Student: The target is an SMI1/KNR4 family protein from Acinetobacter modestus.

Target sequence: MDIKVRKRSYDIDESVVIAFEKKHNLRIPDQYRQFLIQYNVASVEPFYFFTKHVNDIKPNDSTNDELGVFFGFAGADDPEWDLEWHMDIYVDSGRLSTDFLPIAADGAGNPICIGVADAVYGKIFIWWHEKENDLTCLADDFDSFLNSLRDD

Starting minibinder: MRRRRDELRFRESLFRFRRDNLRYLYSRYQSGSMSGDNADDYEELLIEQYEELLSDNEGISDRQRRIARRMFRYFIDLFRFLYARNHRRRR

The predicted pose of the binder on its target:
């Protein structure tokens, strides 16, 4: 599948990513790490994906979800796209386990996360933020997640 | 054609709603100006913004209304979290 990537912020180099990894004592999984170095803050097309929420009782007209802009090193200029800010409000706060790194959000503000702990390493999740500890695995790795994106 | 246009308008409304509120909360939290009065003031402002979003997008589906409500709830929860965190530090 052909994924179109559009940069939404300035370019970075690997040193910025290394500094982030050292600060948070984590290693970003390679597929996403290379995407982050190459594009920083970016949107992709297509951007729809399917999800099945276990707690959804009604017939599923809500299975088609929208991926927003991937976070990056946007800083104070664009905090809505800033990786560090989303780490602070979700992970450093204790609202989301340190097993996960938020990398984007869906159309309703649910964080899209990549696993950074051994048990979940490299896997892509959505955190249904209205319910505690309610995560759904979307893909086994970042490239598989990108390849799953579709038009509406 | 009208359905696609309404969908695009709604997505733009949600985008602006999310962006404006994330920027607002970032600014208030970084400056340390999350006071006791801000909890009531911000939640009232958020309700007004949410009602305006729905008013501007009256033709949206029940699914789209649920998405908007989830986004609204997201910011209520985030504000309350940041407010509590900021006040624990100052005590």
């Amino acid at each position: 599948m052909d994924i179109k990537v559009r940069k939404r912020s300035y370019d970075i180099d690997e040193s910025v990513v290394i500094a982030f990894e050292k600060k948070h004592n984590l290693r970003i999984p390679d597929q996403y790490r290379q995407f982050l170095i190459q594009y920083n803050v970016a949107s992709v097309e297509p951007f729809y994906f399917f999800t099945k929420h276990v707690n959804d009782i009604k017939p599923n007209d809500s299975t088609n979800d929208e991926l927003g802009v991937f976070f990056g090193f946007a800083g104070a200029d664009d905090p809505e796209w800033d990786l560090e800010w989303h780490m602070d409000i979700y992970v450093d706060s204790g609202r989301l386990s340190t097993d996960f790194l938020p990398i984007a959000a869906d159309g309703a503000g649910n964080p899209i996360c990549i696993g950074v702990a051994d048990a979940v390493y490299g896997k892509i999740f959505i955190w249904w933020h209205e319910k505690e500890n309610d995560l759904t695995c979307l893909a086994d790795d970042f490239d598989s997640f990108l390849n799953s994106l579709r038009d509406d | 054609m009208r359905r696609r246009r309404d969908e695009l308008r709604f997505r733009e409304s949600l985008f602006r709603f999310r962006r404006d509120n994330l920027r607002y909360l970032y600014s208030r939290y970084q400056s340390g100006s999350m006071s006791g009065d801000n909890a009531d003031d911000y939640e009232e402002l958020l309700i007004e913004q949410y009602e305006e979003l729905l008013s501007d997008n009256e033709g949206i589906s029940d699914r789209q209304r649920r998405i908007a409500r989830r986004m609204f709830r997201y910011f209520i929860d985030l504000f309350r979290f940041l407010y509590a965190r900021n006040h624990r530090r100052r005590r």

Tutor: All structures and binding outcomes here are computational predictions, and none has been measured.

Student: The first mutant combines R18M, F81E and R85I. In the starting binder, Arg18 hydrogen-bonds to the target's His86, Phe81 rests against its Ser93, and Arg85 forms a salt bridge with its Asp88. What happens?

Tutor: Predicted binding is reduced, and no reliable binding pose emerges. Two polar links are given up and an acid is added facing an acidic target, but the blame can't be divided.

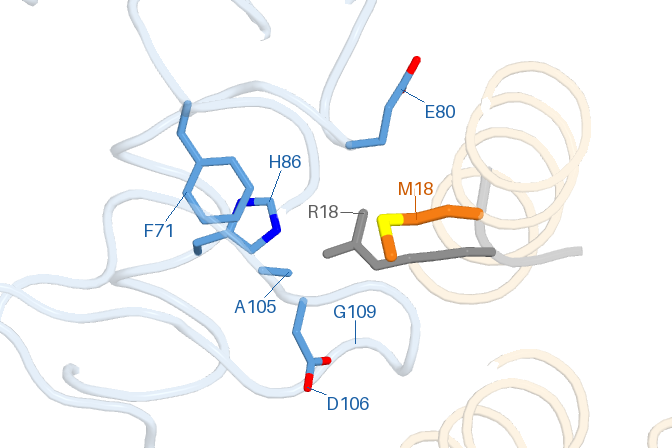
R18M near the target's Glu80 and His86, with the old side chain in gray, the new one in orange and target residues in blue. In every panel, a dashed line is a polar contact in that particular model; the text follows the consensus of the predictions, so the two can differ.

Student: What about L25Y, L78N and F81E? In the binder, Leu25 grazes the target's Trp85, Leu78 lies against its Ile89, and Phe81 meets its Ser93.

Tutor: This mutant underperforms in silico, with its placement uncertain. Making two hydrophobic residues of the binder's third helix polar may spoil the fit against the target helix carrying Ile89, though Tyr25 could also contribute.

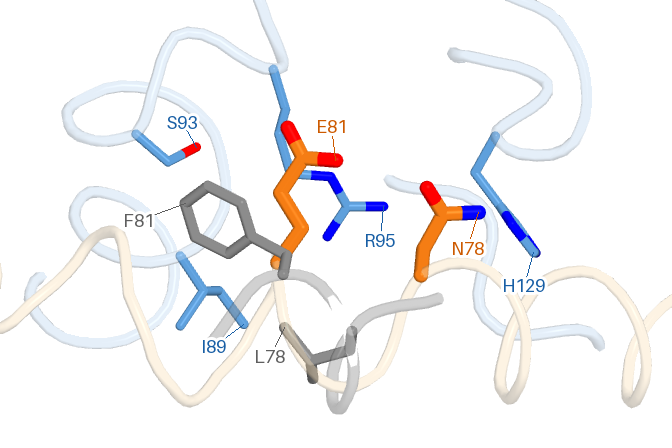
L78N and F81E, overlaid on the starting pose near the target's Ile89, Ser93 and Arg95.

Student: And R18E with R66H? The binder's Arg18 bonds to the target's His86, and its Arg66 pairs with the target's Asp61.

Tutor: Predicted affinity falls, and there is no dependable pose to inspect. Glu18 may be repelled by the target's nearby Glu80, while a mostly neutral histidine is a poor substitute in a salt bridge. We keep the starting design.

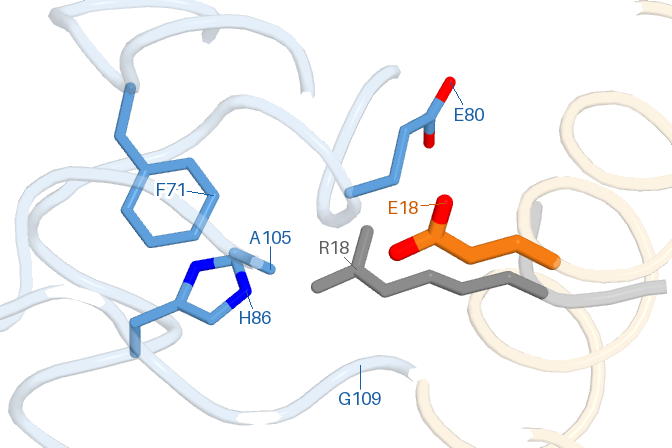
R18E beside the target's Phe71, Glu80 and His86.

Student: Next come R19S, Y26F and R66N. The binder's Arg19 leans on the target's Glu80, Tyr26 covers its Ala76, Pro79 and Trp85, and Arg66 pairs with its Asp61.

Tutor: The combination is predicted to be harmful, and its pose is unresolved. Losing positive charge beside target acids is a plausible cause, as is losing the tyrosine hydroxyl.

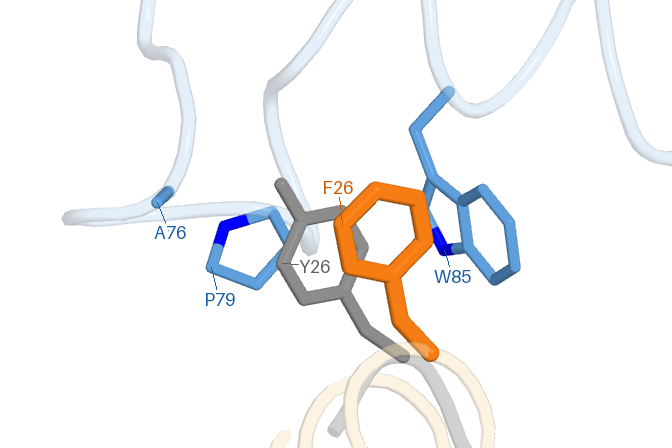
Y26F, overlaid on the starting pose by the target's Ala76, Pro79 and Trp85.

Student: How about R11K, R73V and F81N? The binder's Arg11 touches the target's Phe47 and forms a salt bridge with its Glu66, Arg73 brushes its Glu130, and Phe81 sits on its Ser93.

Tutor: Predicted binding is essentially unchanged, so the starting design stays. Lys11 preserves the salt bridge, Val73 and Asn81 make no lasting contact, and the binder's Arg63 loses a hydrogen bond to the backbone of the target's Asn64. Neither Arg73 nor Phe81 seems essential.

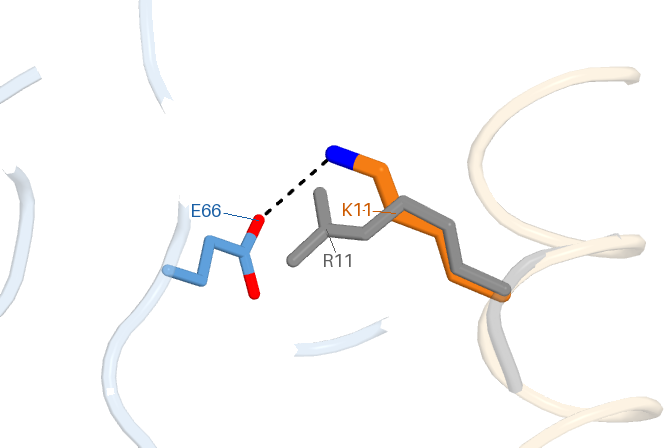
R11K by the target's Glu66, with the earlier binder overlaid on the mutant's pose.

Student: What does R18F do alone, replacing the arginine that bonds to the target's His86?

Tutor: It underperforms in silico and yields no trustworthy pose. Phenylalanine has bulk but no polar group, which suggests that the hydrogen bond or the charge at binder position 18 matters.

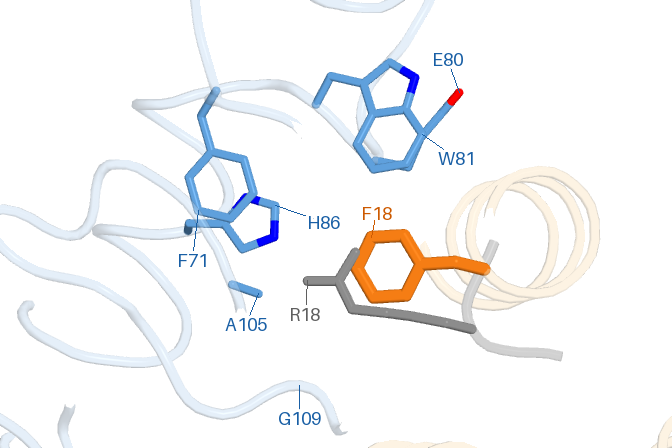
R18F among the target's Phe71, Glu80, Trp81 and His86.

Student: Now L8K, Y29K and Y74F. The binder's Leu8 has no stable contact, and Tyr29 rests on the target's Trp85. Tyr74 hydrogen-bonds to the target's Tyr90 and packs against that ring and His129.

Tutor: Predicted affinity rises, making this the best design so far. Lys29 still lies on Trp85 and adds a salt bridge to the target's Asp88, since lysine offers both a greasy stem and a charged tip. Phe74 keeps the ring packing without the hydrogen bond, and Lys8 stays clear of the target. The binder's Leu22 gains a backbone hydrogen bond to Trp85, while its Leu82 leaves Trp85 and its Arg11 leaves the target's Phe47. The new salt bridge may help, but no mutation is isolated.

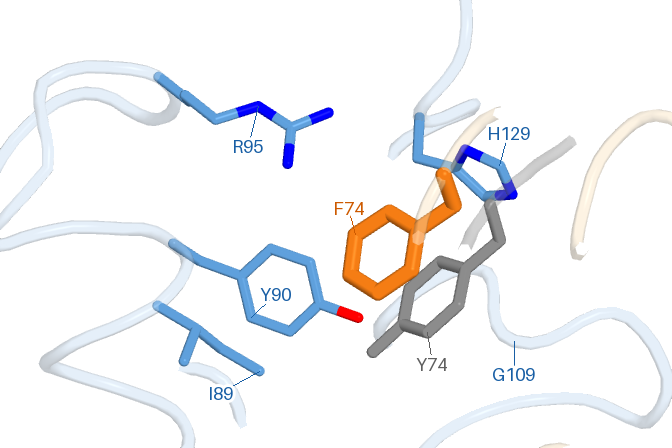
Y74F beside the target's Ile89, Tyr90 and His129.

Student: On that design, what about R4K and R70I? The binder's Arg4 makes no regular contact, while Arg70 lies against the target's Glu130 in a salt bridge.

Tutor: The pair outperforms in silico and is carried forward. Ile70 nestles against the target's Ala108, His129 and Glu130, and the binder's Met71 settles onto the target's Gly109. Lys4 has no steady partner, so I suspect that compact hydrophobic packing more than repays the lost salt bridge, though the two mutations aren't separated.

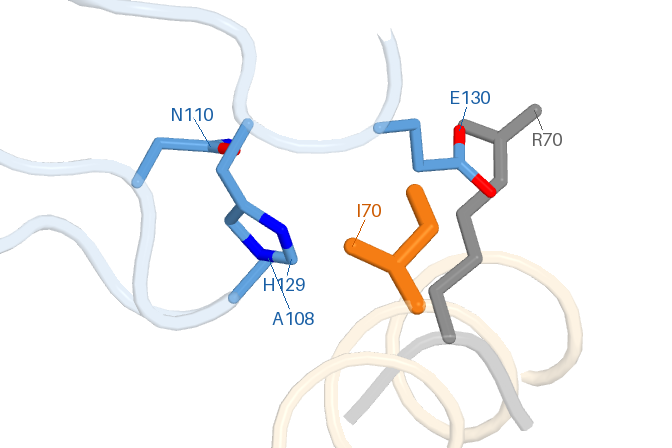
R70I by the target's Ala108, His129 and Glu130.

Student: Then R11L, L22Y and I67S? In the binder, Arg11 pairs with the target's Glu66, Leu22 touches its Glu80, and Ile67 sits on its Ala108.

Tutor: Predicted binding is sharply reduced. Leu11 loses touch with the target, and the small, polar Ser67 remains on Ala108. Tyr22 spreads across the target's Glu80, Trp85, His86 and Ile89, hydrogen-bonding to His86. The binder's Arg18 also bonds to the Glu80 backbone, and its Arg63 pairs with Glu66. These gains don't explain the drop, which might reflect crowding by Tyr22, poorer hydrophobic cover from Ser67 or the loss of Arg11.

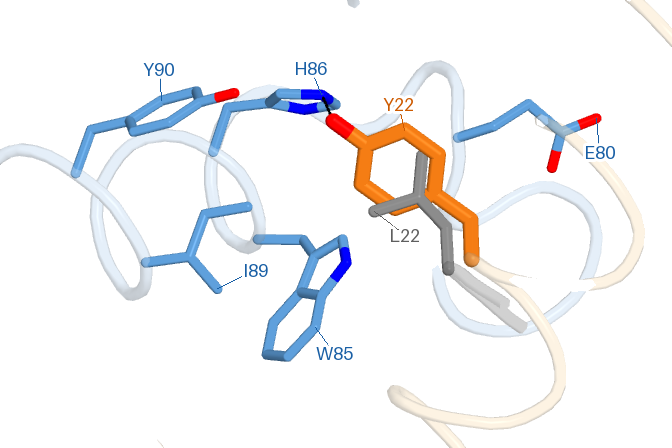
L22Y amid the target's Glu80, Trp85, His86 and Ile89.

Student: What of K29M and F81M? The binder's Lys29 contacts the target's Trp85 and Asp88, and Phe81 contacts its Ser93.

Tutor: They are predicted to be harmless, but aren't kept. Met29 holds on to Trp85 without the salt bridge, and Met81 still meets Ser93. Some packing slips elsewhere, between the binder's Arg11 and the target's Glu66, and between the binder's Met71 and the target's Gly109. So the charge on Lys29 looks dispensable, which weakens it as an explanation for the earlier gain.

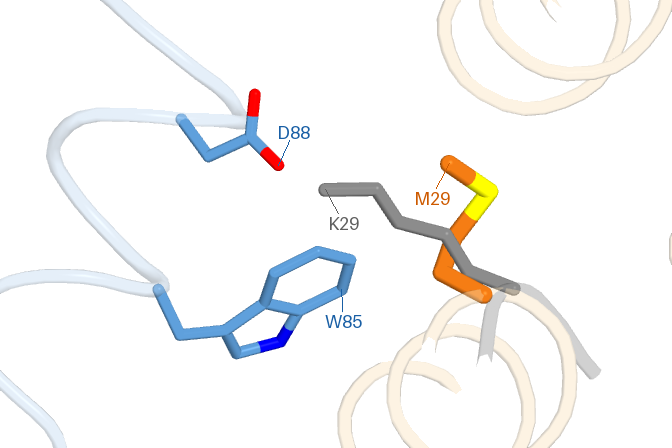
K29M next to the target's Trp85 and Asp88.

Student: Suppose F81M comes with Y26F and D77G. The binder's Phe81 touches the target's Ser93, Tyr26 spans its Ala76, Pro79 and Trp85, and Asp77 just reaches its Arg95.

Tutor: Here predicted affinity falls. Phe26 keeps Pro79 and Trp85 but loses Ala76, Gly77 is only marginally in contact with Arg95, and Met81 touches both Ser93 and Arg95. Since Met81 was tolerated before, the likelier culprits are the shorter reach of Phe26 and glycine's tendency to loosen a helix.

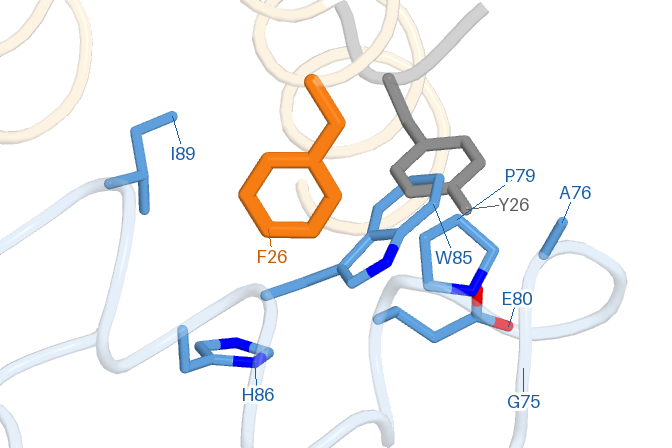
Y26F near the target's Ala76, Pro79 and Trp85.

Student: And M71L by itself? The binder's Met71 lies over the target's Ala108 and Gly109.

Tutor: Predicted binding is improved, and this becomes the best design so far. Leu71 touches Ala108 but not Gly109. The binder's Leu14 now reaches the target's Gly107, while its Arg11 packs less closely on the target's Glu66. Perhaps the shorter, less flexible leucine lets the binder sit better against this loop of small residues.

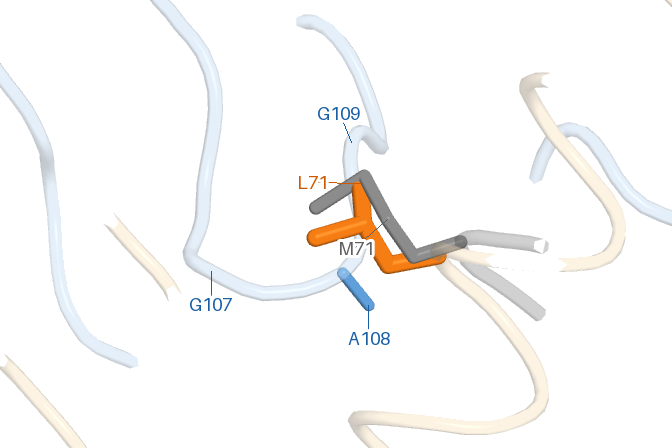
M71L over the target's Gly107, Ala108 and Gly109.

Student: What about F74E? The binder's Phe74 now sits against the target's Ile89, Tyr90 and His129.

Tutor: That mutation is predicted to be harmful. Glu74 hydrogen-bonds to Tyr90 and His129 and forms a salt bridge with the target's Arg95, but it gives up Ile89. The binder's Arg23 also loses its bond to the backbone of the target's Asp77. The new polar links probably can't repay the cost of stripping water from a carboxylate at a site that suits an aromatic ring.

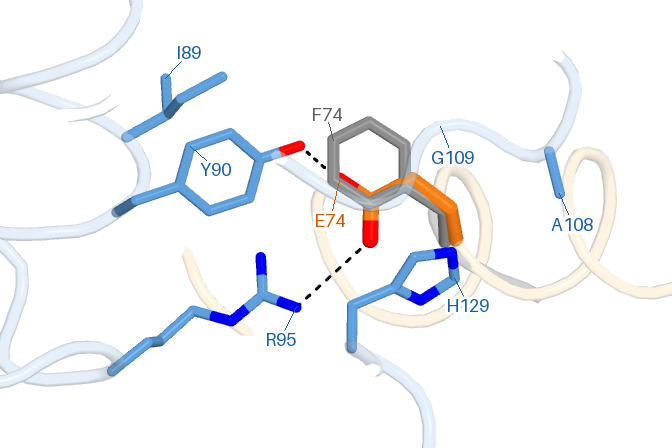
F74E among the target's Ile89, Tyr90, Arg95 and His129.

Student: How do R11H and R18Y fare together? The binder's Arg11 has its salt bridge to the target's Glu66, and Arg18 its hydrogen bond to the target's His86.

Tutor: They underperform in silico by a wide margin. His11 hardly reaches Glu66, although Tyr18 keeps a hydrogen bond to His86. The binder's Leu22 loses its backbone bond to the target's Trp85, and its Phe74 slips off the target's Ile89, hinting at a broader loosening.

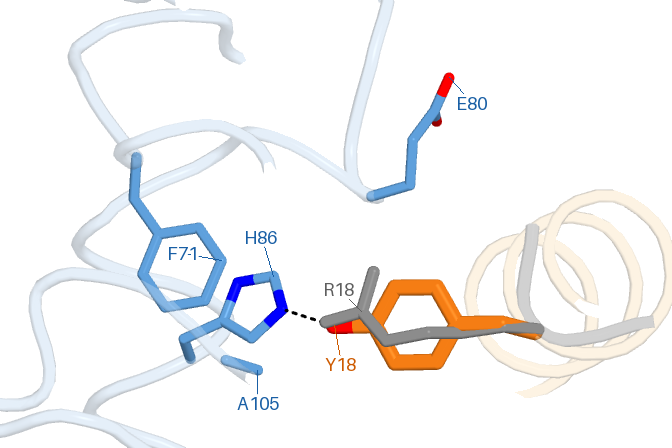
R18Y near the target's Phe71, Glu80 and His86.

Student: And R11H alone, changing only the binder's link to the target's Glu66?

Tutor: Predicted affinity holds about level, and Arg11 is retained. His11 hydrogen-bonds to Glu66, apparently an adequate substitute for the salt bridge while Arg18 is present.

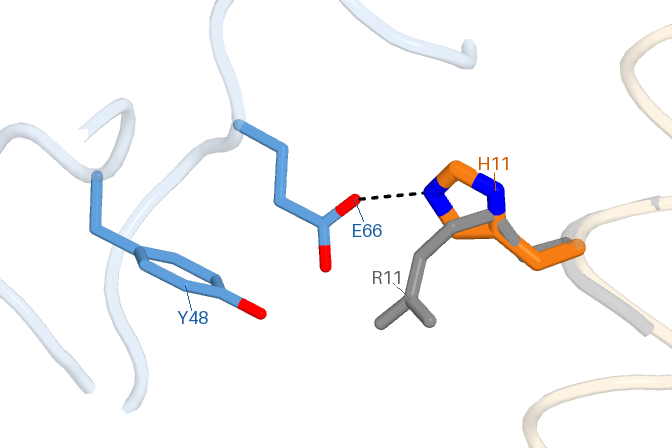
R11H beside the target's Tyr48 and Glu66.

Student: And R18Y alone, at the contact with the target's His86?

Tutor: It too leaves predicted binding roughly unchanged and isn't adopted. Tyr18 bonds to His86, which phenylalanine cannot do, and that may explain why they fare differently, although their backgrounds differ too. The binder's Ile70 gains packing on the target's His129, while its Leu22 loses the bond to the target's Trp85. So R11H and R18Y are each tolerated but are very costly together, possibly because this helix can spare either arginine but not both.

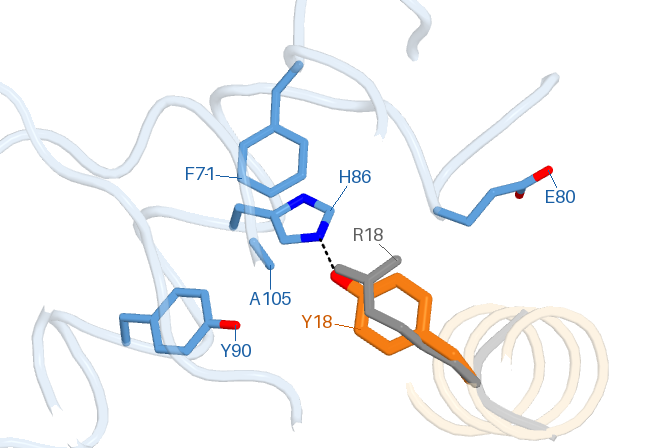
R18Y with the target's Glu80, His86 and Tyr90.

Student: Which design is best overall?

Tutor: The one carrying R4K, L8K, Y29K, R70I, M71L and Y74F. It far outperforms the start in silico, and its interface is predicted with confidence.

Final sequence: MRRKRDEKRFRESLFRFRRDNLRYLYSRKQSGSMSGDNADDYEELLIEQYEELLSDNEGISDRQRRIARILFRFFIDLFRFLYARNHRRRR

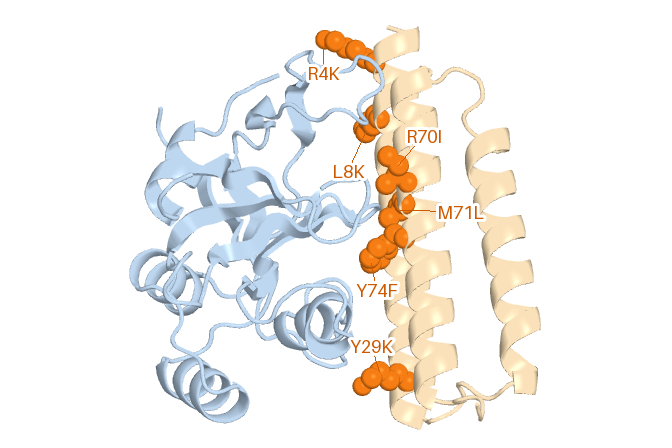
The final complex, with the target in pale blue, the binder in pale orange and side chains that differ from the start as orange spheres.

Student: So what does this target want from a binder?

Tutor: The predictions favor a hydrophobic face on the binder's third helix. Ile67, Ile70 and Leu71 gather around the target's Ala108, Phe74 meets its Ile89, Tyr90 and His129, and Leu78 also covers Ile89. Position 81 is more forgiving.

On the binder's first helix, they favor positive or hydrogen-bonding side chains: Arg11 for the target's Glu66, Arg18 for its His86, and Arg23 for its Asp78 and Glu80, though Arg23 is never varied. Alongside these, Leu22 rests on the target's Glu80, Tyr26 covers its Ala76, Pro79 and Trp85, and position 29 takes lysine or methionine against Trp85.

They argue against an acid at binder position 74, a purely nonpolar residue at 18, and replacing Arg11 and Arg18 together. Bulk at 22, serine at 67, phenylalanine at 26, glycine at 77 and asparagine at 78 are suspect, but appear only in combinations. Extra contacts alone are no guarantee of better predicted binding.